Designing an antibody Fv against a Streptomycetaceae DUF3263 domain-containing protein

Target: MTVDTPDPAPSEDPDGQVGAPDPESDPDPEAGLSERDLAVLAVERRGWPGPGAKERAIRERLGLSPTRYYQQLNALLDDPRALEHDPVTVNRLRRIRDERRGRR

Starting design: VH: EVQLVESGGGLVKPGGSLKLSCAASGFTFSEFHMSWVRQTPEKRLEWVAMIRAGGNKQYYPDSVKGRFTISRDNAKNTLYLQMSSLRSEDTAMYYCARHLFFRFIAYWGQGTLVTVSA VL: DIQMTQSPASQSASLGESVTITCLASQTRGDSVAWYQQKPGKSPQLLIYAANDLLDGVPSRFSGSGSGTKFSFKISSLQAEDFVSYYCQQGYKKLLTFGGGTKLEIK

Predicted structure:
């Protein structure tokens, strides 16, 4: 478990679901990442008590199977808009992916 | 298992008031945005209210703004819709709805019928 | 006011065929569109969100596409249970708006 206080991670927006952008602040969906893409990054920013908790959240809150989720995450890590939006998360995950592929 | 059970529908005269309730179970209610969506007798679907997970922000279309109030009690896992100044065009099946993200709806209740008739 | 124009309102087709239903948004929407199925006597159920993402558990014969103002929903290899009603829905800023619906009937 990465943290002792899992609540209130699902409410990063004090009045919202994890990864849900505020619709009043979402100015141009054509110019940026989709709501699903933002939610994927938000799931990855958060620490999870275990893989089961993460999988349940992926299915329940994103509506994706874990297989589809990781396919989407992998594509998102190569999207320059994702890097621009959240460089810390994207660079961290790229490093993890590169290490798993045996690259240094 | 996600369950949403609406209640409080019925027959009411124009100008009247009615309060709908939705009992939620099978998920952490306080973590999800919730809406009321209605279906008219002509089968049109109309979103009528949304409330954020924490309850401090609500949204309405112009057609009901000022007449309907959405609220939630996260301690009781209950969503509410207070309707006032009811009109015949408010006649519909009212669904309690749990959001997927901010813009989509993943789970719907079975609905409660509201009929506004003289 | 935001509108979704869904067409056709009614469509006949045979088992095994493919059909396409279209929604036009009055303003640009990126991929903030969902598709719902409603069986008679039941509440709507989400099939596709974000224009082309199938909800977990939805059969792969359902698909969605489009961006901007034009969105398409396709059912390939129609099965008997598919002859029901379908709705598109968009979310923009603080509004959710549904299309008028399409009733799919067996020929």
């Amino acid at each position: 478990m990465t943290v002792d206080t899992p609540d209130p991670a699902p409410s990063e927006d004090p009045d919202g679901q994890v990864g849900a952008p505020d619709p009043e602040s979402d100015p141009d969906p054509e110019a940026g990442l989709s709501e699903r893409d933002l939610a994927v990054l938000a799931v990855e920013r958060r620490g999870w008590p275990g893989p089961g908790a993460k999988e349940r959240a992926i299915r329940e809150r994103l509506g994706l199977s874990p297989t589809r989720y990781y396919q989407q995450l992998n594509a998102l890590l190569d999207d320059p808009r994702a890097l621009e939006h959240d460089p810390v998360t994207v660079n961290r995950l790229r490093r993890i992916r590169d290490e798993r592929r045996g690259r240094r | 298992e996600v369950q949403l059970v609406e209640s409080g529908g019925g027959l009411v005269k124009p100008g009247g008031s009615l309060k709908l309730s939705c009992a939620a179970s099978g998920f952490t209610f306080s973590e999800f945005h919730m809406s009321w969506v209605r279906q008219t007798p002509e089968k049109r679907l109309e979103w009528v209210a949304m409330i954020r997970a924490g309850g401090n922000k609500q949204y309405y279309p112009d057609s009901v703004k000022g007449r309907f109030t959405i609220s939630r009690d996260n301690a009781k896992n209950t969503l509410y819709l207070q309707m006032s100044s009811l009109r015949s065009e408010d006649t519909a099946m009212y669904y309690c709805a749990r959001h997927l993200f901010f813009r989509f709806i993943a789970y719907w209740g079975q609905g409660t019928l509201v009929t506004v008739s003289a | 006011d935001i509108q979704m124009t869904q067409s056709p309102a009614s469509q006949s087709a045979s088992l095994g065929e493919s059909v396409t239903i279209t929604c036009l948004a009055s303003q640009t929407r990126g991929d903030s569109v969902a598709w719902y199925q409603q069986k008679p006597g039941k509440s709507p159920q989400l099939l596709i969100y974000a224009a082309n993402d199938l909800l977990d558990g939805v059969p792969s014969r359902f698909s969605g596409s489009g961006s901007g103002t034009k969105f398409s929903f396709k059912i390939s290899s129609l099965q008997a249970e598919d002859f029901v009603s379908y709705y598109c829905q968009q979310g923009y800023k603080k509004l959710l708006t549904f299309g008028g619906g399409t009733k799919l009937e067996i020929k």

The site spans an acidic, proline-rich stretch (G19 to E30), helical residues E35, R36 and A39, and a region from R59 to Q72 with a loop at G63 to S65. Binder residues are marked VH or VL and numbered sequentially along each chain; unmarked residues are the target's. Every structure and outcome here is computed, not measured.

1. Problem: The starting design has no reliable pose to show contacts. What does VH F102S + VL K94Y, in CDR-H3 and CDR-L3, do? Solution: The mutant scores above the start and becomes the current lead. VH S102 hydrogen-bonds to E35 through backbone and side chain, and VL Y94 rests against D26. Either may help anchor the Fv.

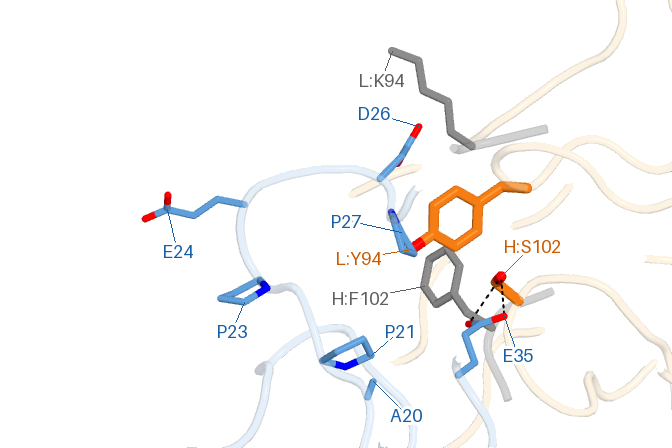
VH F102S + VL K94Y near E35 and D26, with old side chains gray, new ones orange and target residues blue. The close-ups each come from a single predicted structure, whose polar contacts are dashed; the discussion ignores those that don't recur across predictions.

2. Problem: VH L100 in CDR-H3 packs against L62. How does VH L100R fare? Solution: It scores far below the current lead, with no dependable pose. A charged side chain probably suits this hydrophobic contact poorly.

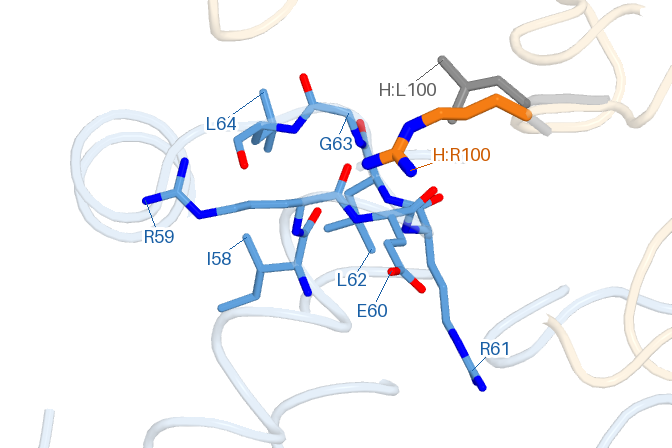
VH L100R, laid onto the earlier pose, near R61 and L62.

3. Problem: VH K57 in CDR-H2 has no lasting contact, while VH S102 bonds to E35. What follows from VH K57R + VH S102N? Solution: The pair scores below the current lead, and the pose becomes uncertain. Asparagine may fit E35 less well than serine, though neither mutation is isolated.

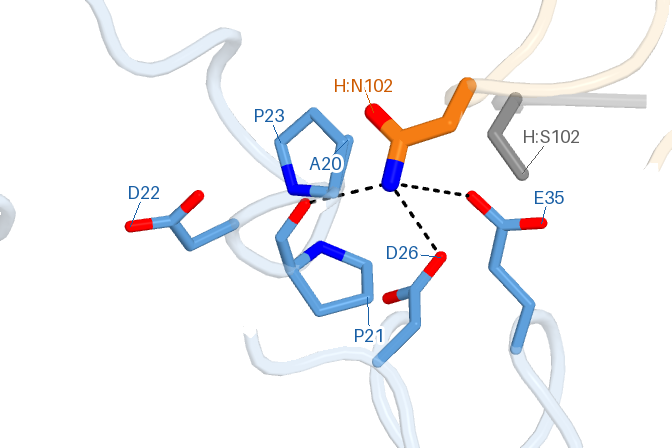
VH S102N near P23 and E35.

4. Problem: VH E31 in CDR-H1 touches V18 and forms a salt bridge with R61; VH F101 in CDR-H3 packs against E35, R36 and L62. What about VH E31Y + VH F101K? Solution: This mutant scores far below the current lead and finds no settled pose. Losing the salt bridge or placing lysine beside R36 could be responsible.

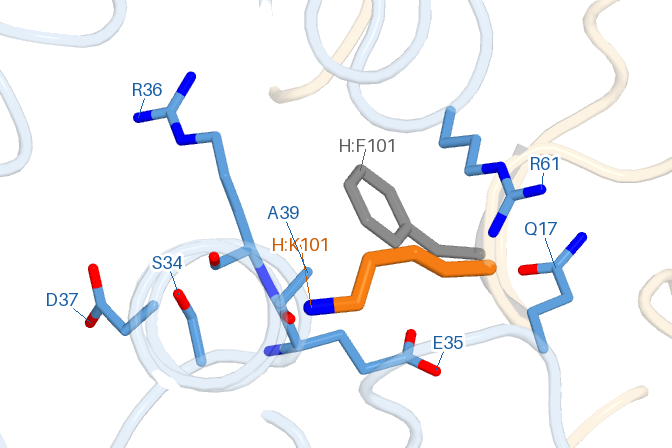
VH F101K, laid onto the earlier pose, near E35 and R36.

5. Problem: VL D53 in CDR-L2 forms a salt bridge with R36. What does VL D53T do? Solution: Scoring above the current lead, it takes over. Threonine hydrogen-bonds to R36, while VH F101 gains A39, VH R103 packs against E35 and the VH G54 backbone bonds to D15. A small neutral partner for R36 may let the whole Fv sit better.

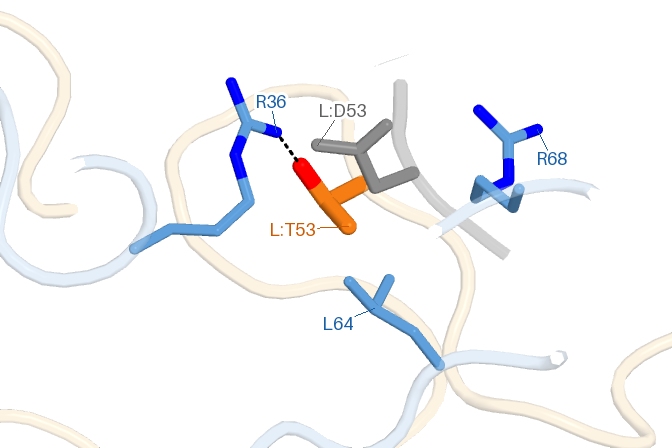
VL D53T near R36, L64 and R68.

6. Problem: VH Y59 in CDR-H2 grazes P23, and VL L55 in CDR-L2 lies against G63. How does VH Y59R + VL L55K compare? Solution: It scores level with the current lead, which stays. In a shifted pose, VH R59 pairs with E24 and VL K55 still meets G63. Lost contacts from VH N56 to D15 and VH R103 to E35 may offset the new salt bridge.

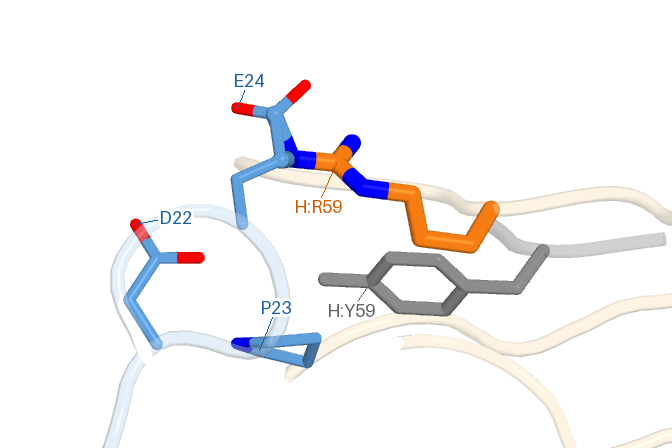
VH Y59R near P23 and E24.

7. Problem: VL R29 in CDR-L1 brushes P29 and E30. Framework residue VL Y49 packs against R36 and bonds to the L62 backbone. What comes of VL R29K + VL Y49E? Solution: The mutant scores below the current lead. VL K29 has no stable contact, and VL E49 forms a salt bridge with R36. That charge pair probably cannot replace tyrosine's packing and hydrogen bond.

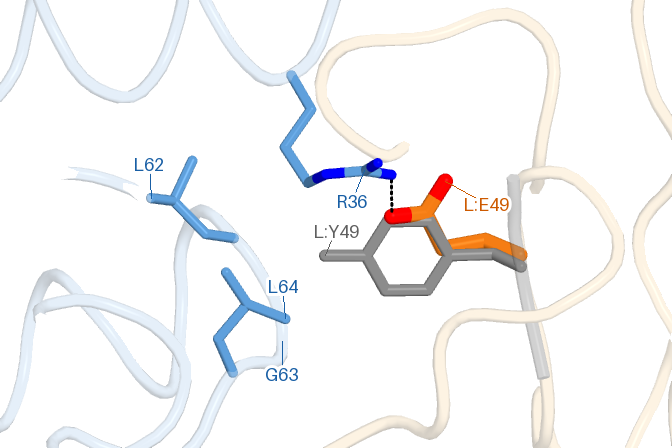
VL Y49E near R36 and L62.

8. Problem: VH H99 in CDR-H3 makes no regular contact. VL D56 in CDR-L2 pairs with R59, bonds backbone to backbone with G63 and touches L64 and S65. What does VH H99S + VL D56Q do? Solution: It scores below the current lead. VH S99 also stays clear of the target. Glutamine keeps the G63 bond but merely packs against R59, so the lost salt bridge is a likely cause.

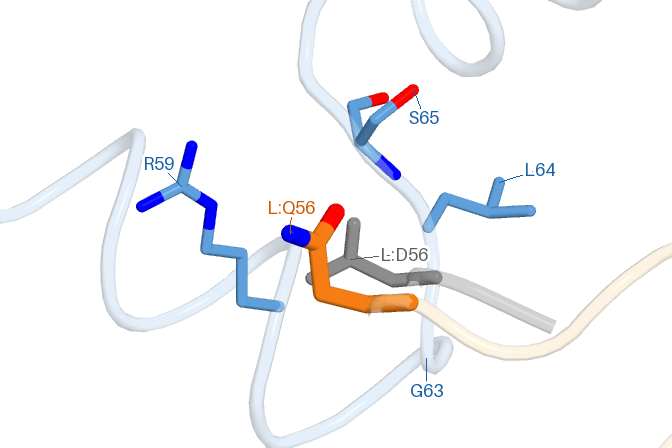
VL D56Q near R59, G63 and S65.

9. Problem: VH L100 meets L62, and VL L55 meets G63. How does VH L100I + VL L55E fare? Solution: The score falls far below the current lead's, and no clear pose emerges. Isoleucine's different branching may spoil the fit, or glutamate may be unwelcome beside G63.

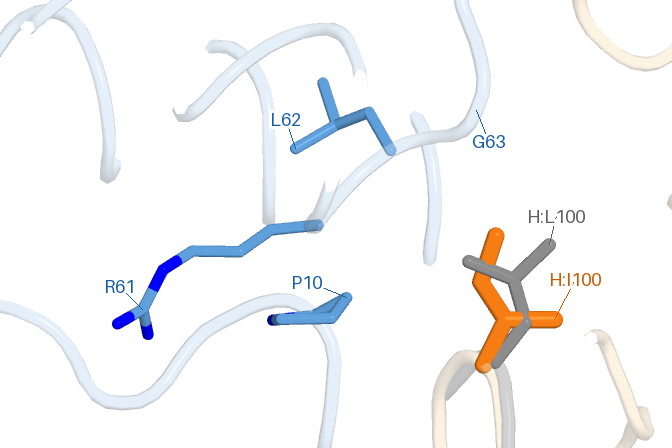
VH L100I, laid onto the earlier pose, near R61 and L62.

10. Problem: VH F101 packs against E35, R36, A39 and L62, while VL T28 in CDR-L1 skims E30. What about VH F101Y + VL T28Y? Solution: This pair scores far below the current lead, without a trustworthy pose. The added hydroxyl at VH 101 may not fit, although the bulkier VL Y28 could contribute.

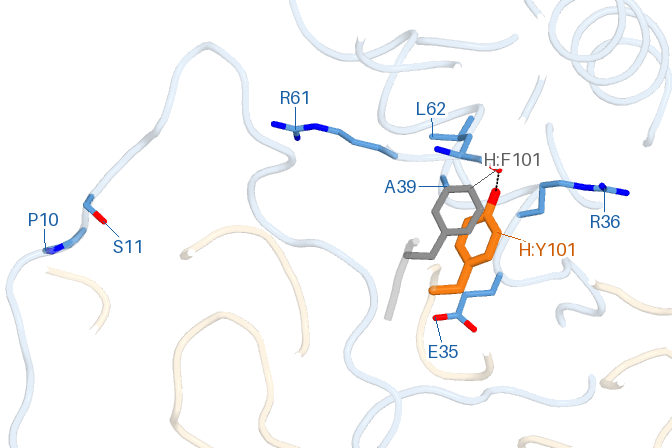
VH F101Y near E35, R36, A39 and L62.

11. Problem: VH F101 and VL T53 both contact R36. What happens with VH F101Y + VL T53W? Solution: Far below the current lead is where it scores. Tryptophan lies against R36, L64 and Q72, but VH Y101 only grazes the target. VH S102 loses its E35 bonds and VL Y49 its R36 packing, suggesting that extra bulk displaces these anchors.

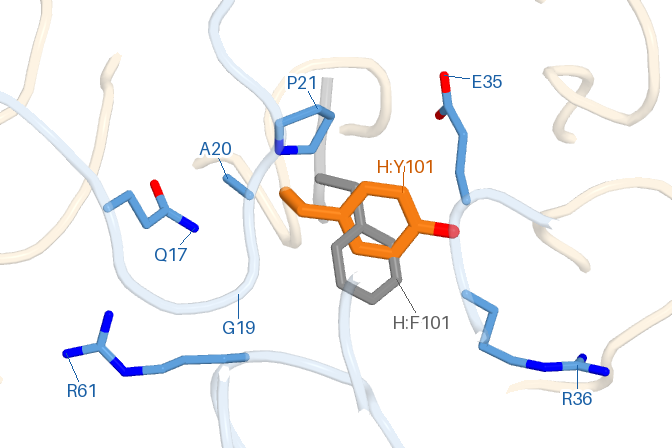
VH F101Y near P21, E35, R36 and R61.

12. Problem: VL T53 bonds to R36, and neighboring VL L54 lightly touches G63, L64 and R68. What does VL T53R + VL L54F do? Solution: The mutant scores far below the current lead, with its pose unresolved. Repulsion from R36 and R68 is plausible, as is crowding.

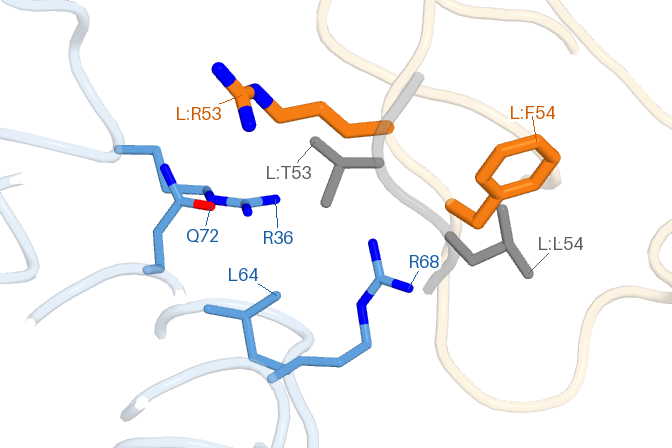
VL T53R + VL L54F near R36, L64 and R68.

13. Problem: VH R52 in CDR-H2 rests against D15, and VH F101 sits by A39 and L62. How does VH R52T + VH F101S compare? Solution: It scores far below the current lead and lacks a firm pose. Serine probably leaves hydrophobic space unfilled, and threonine removes a positive charge near the acidic stretch.

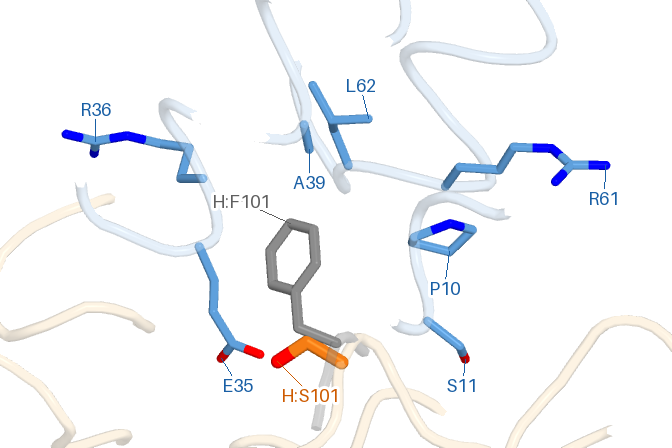
VH F101S, laid onto the earlier pose, near R36, A39 and L62.

14. Problem: In CDR-H3, VH R103 packs against E35 and forms a salt bridge with it, while VH F104 just reaches it. What follows from VH R103S + VH F104Y? Solution: The pair scores above the current lead and replaces it. VH S103 hydrogen-bonds to E35 through backbone and side chain, VH Y104 remains marginal, and VL L54 now packs against R68. Short hydrogen bonds may hold E35 better than a flexible arginine does.

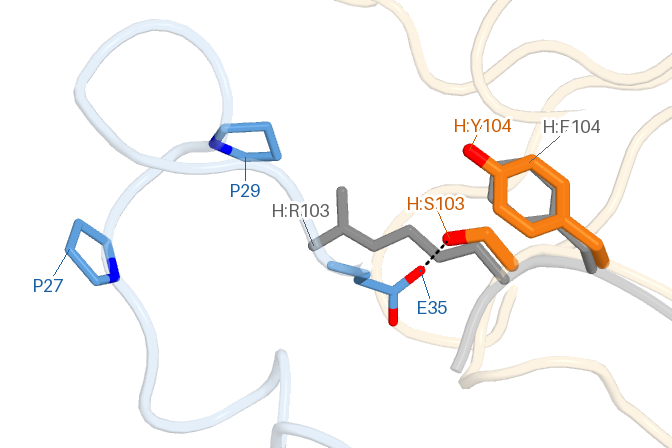
VH R103S + VH F104Y near P29 and E35.

15. Problem: The VH G54 backbone in CDR-H2 bonds to D15, and VH F101 contacts E35, R36, A39 and L62. What does VH G54S + VH F101L do? Solution: This mutant scores above the current lead and is kept. VH S54 and VH N56 let go of D15. Leucine retains phenylalanine's partners and adds P21, while VL Y49 packs against L62 and VL A50 against R36. A smaller hydrophobic side chain may allow a closer fit, though the mutations are not separated.

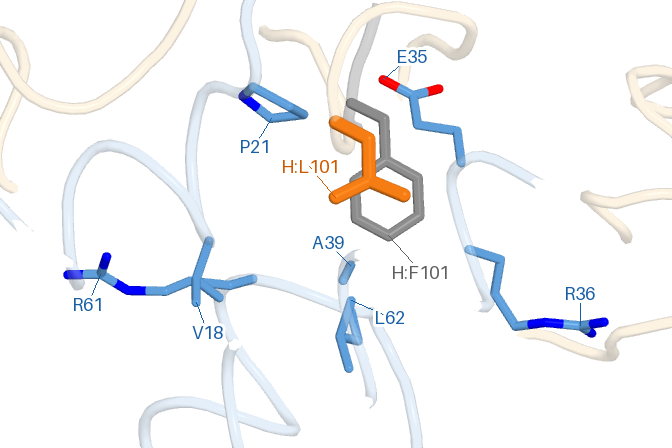
VH F101L near P21, R36, A39 and L62.

The best design carries VH G54S + F101L + F102S + R103S + F104Y and VL D53T + K94Y. It scores far above the start, with a moderately confident predicted interface.

Final design: VH: EVQLVESGGGLVKPGGSLKLSCAASGFTFSEFHMSWVRQTPEKRLEWVAMIRASGNKQYYPDSVKGRFTISRDNAKNTLYLQMSSLRSEDTAMYYCARHLLSSYIAYWGQGTLVTVSA VL: DIQMTQSPASQSASLGESVTITCLASQTRGDSVAWYQQKPGKSPQLLIYAANTLLDGVPSRFSGSGSGTKFSFKISSLQAEDFVSYYCQQGYKYLLTFGGGTKLEIK

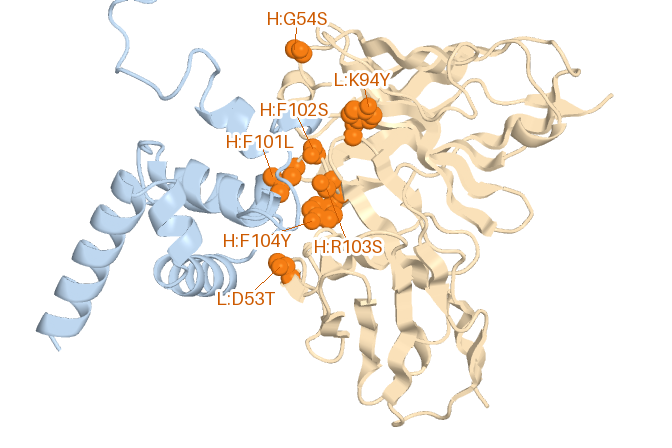
The final complex, with the target pale blue, the binder pale orange and changed side chains as orange spheres.

What does this target want? The predictions favor a CDR-H3 with leucine at VH 100 against L62, leucine at VH 101 between P21, R36, A39 and L62, and serines at VH 102 and 103 bonding to E35. They favor tyrosine at VL 49 and a small, neutral threonine at VL 53 around R36, with aspartate at VL 56 facing R59. In the final model, VH E31 also pairs with R61, and VH R52 and VH K57 meet the acidic stretch.

The predictions disfavor arginine at VH 100 and, from paired mutations only, polar or charged residues at VH 101 and large ones at VL 53. A salt bridge is no guarantee: at VL 53 and VH 103, higher-scoring designs use small hydrogen-bonding side chains instead.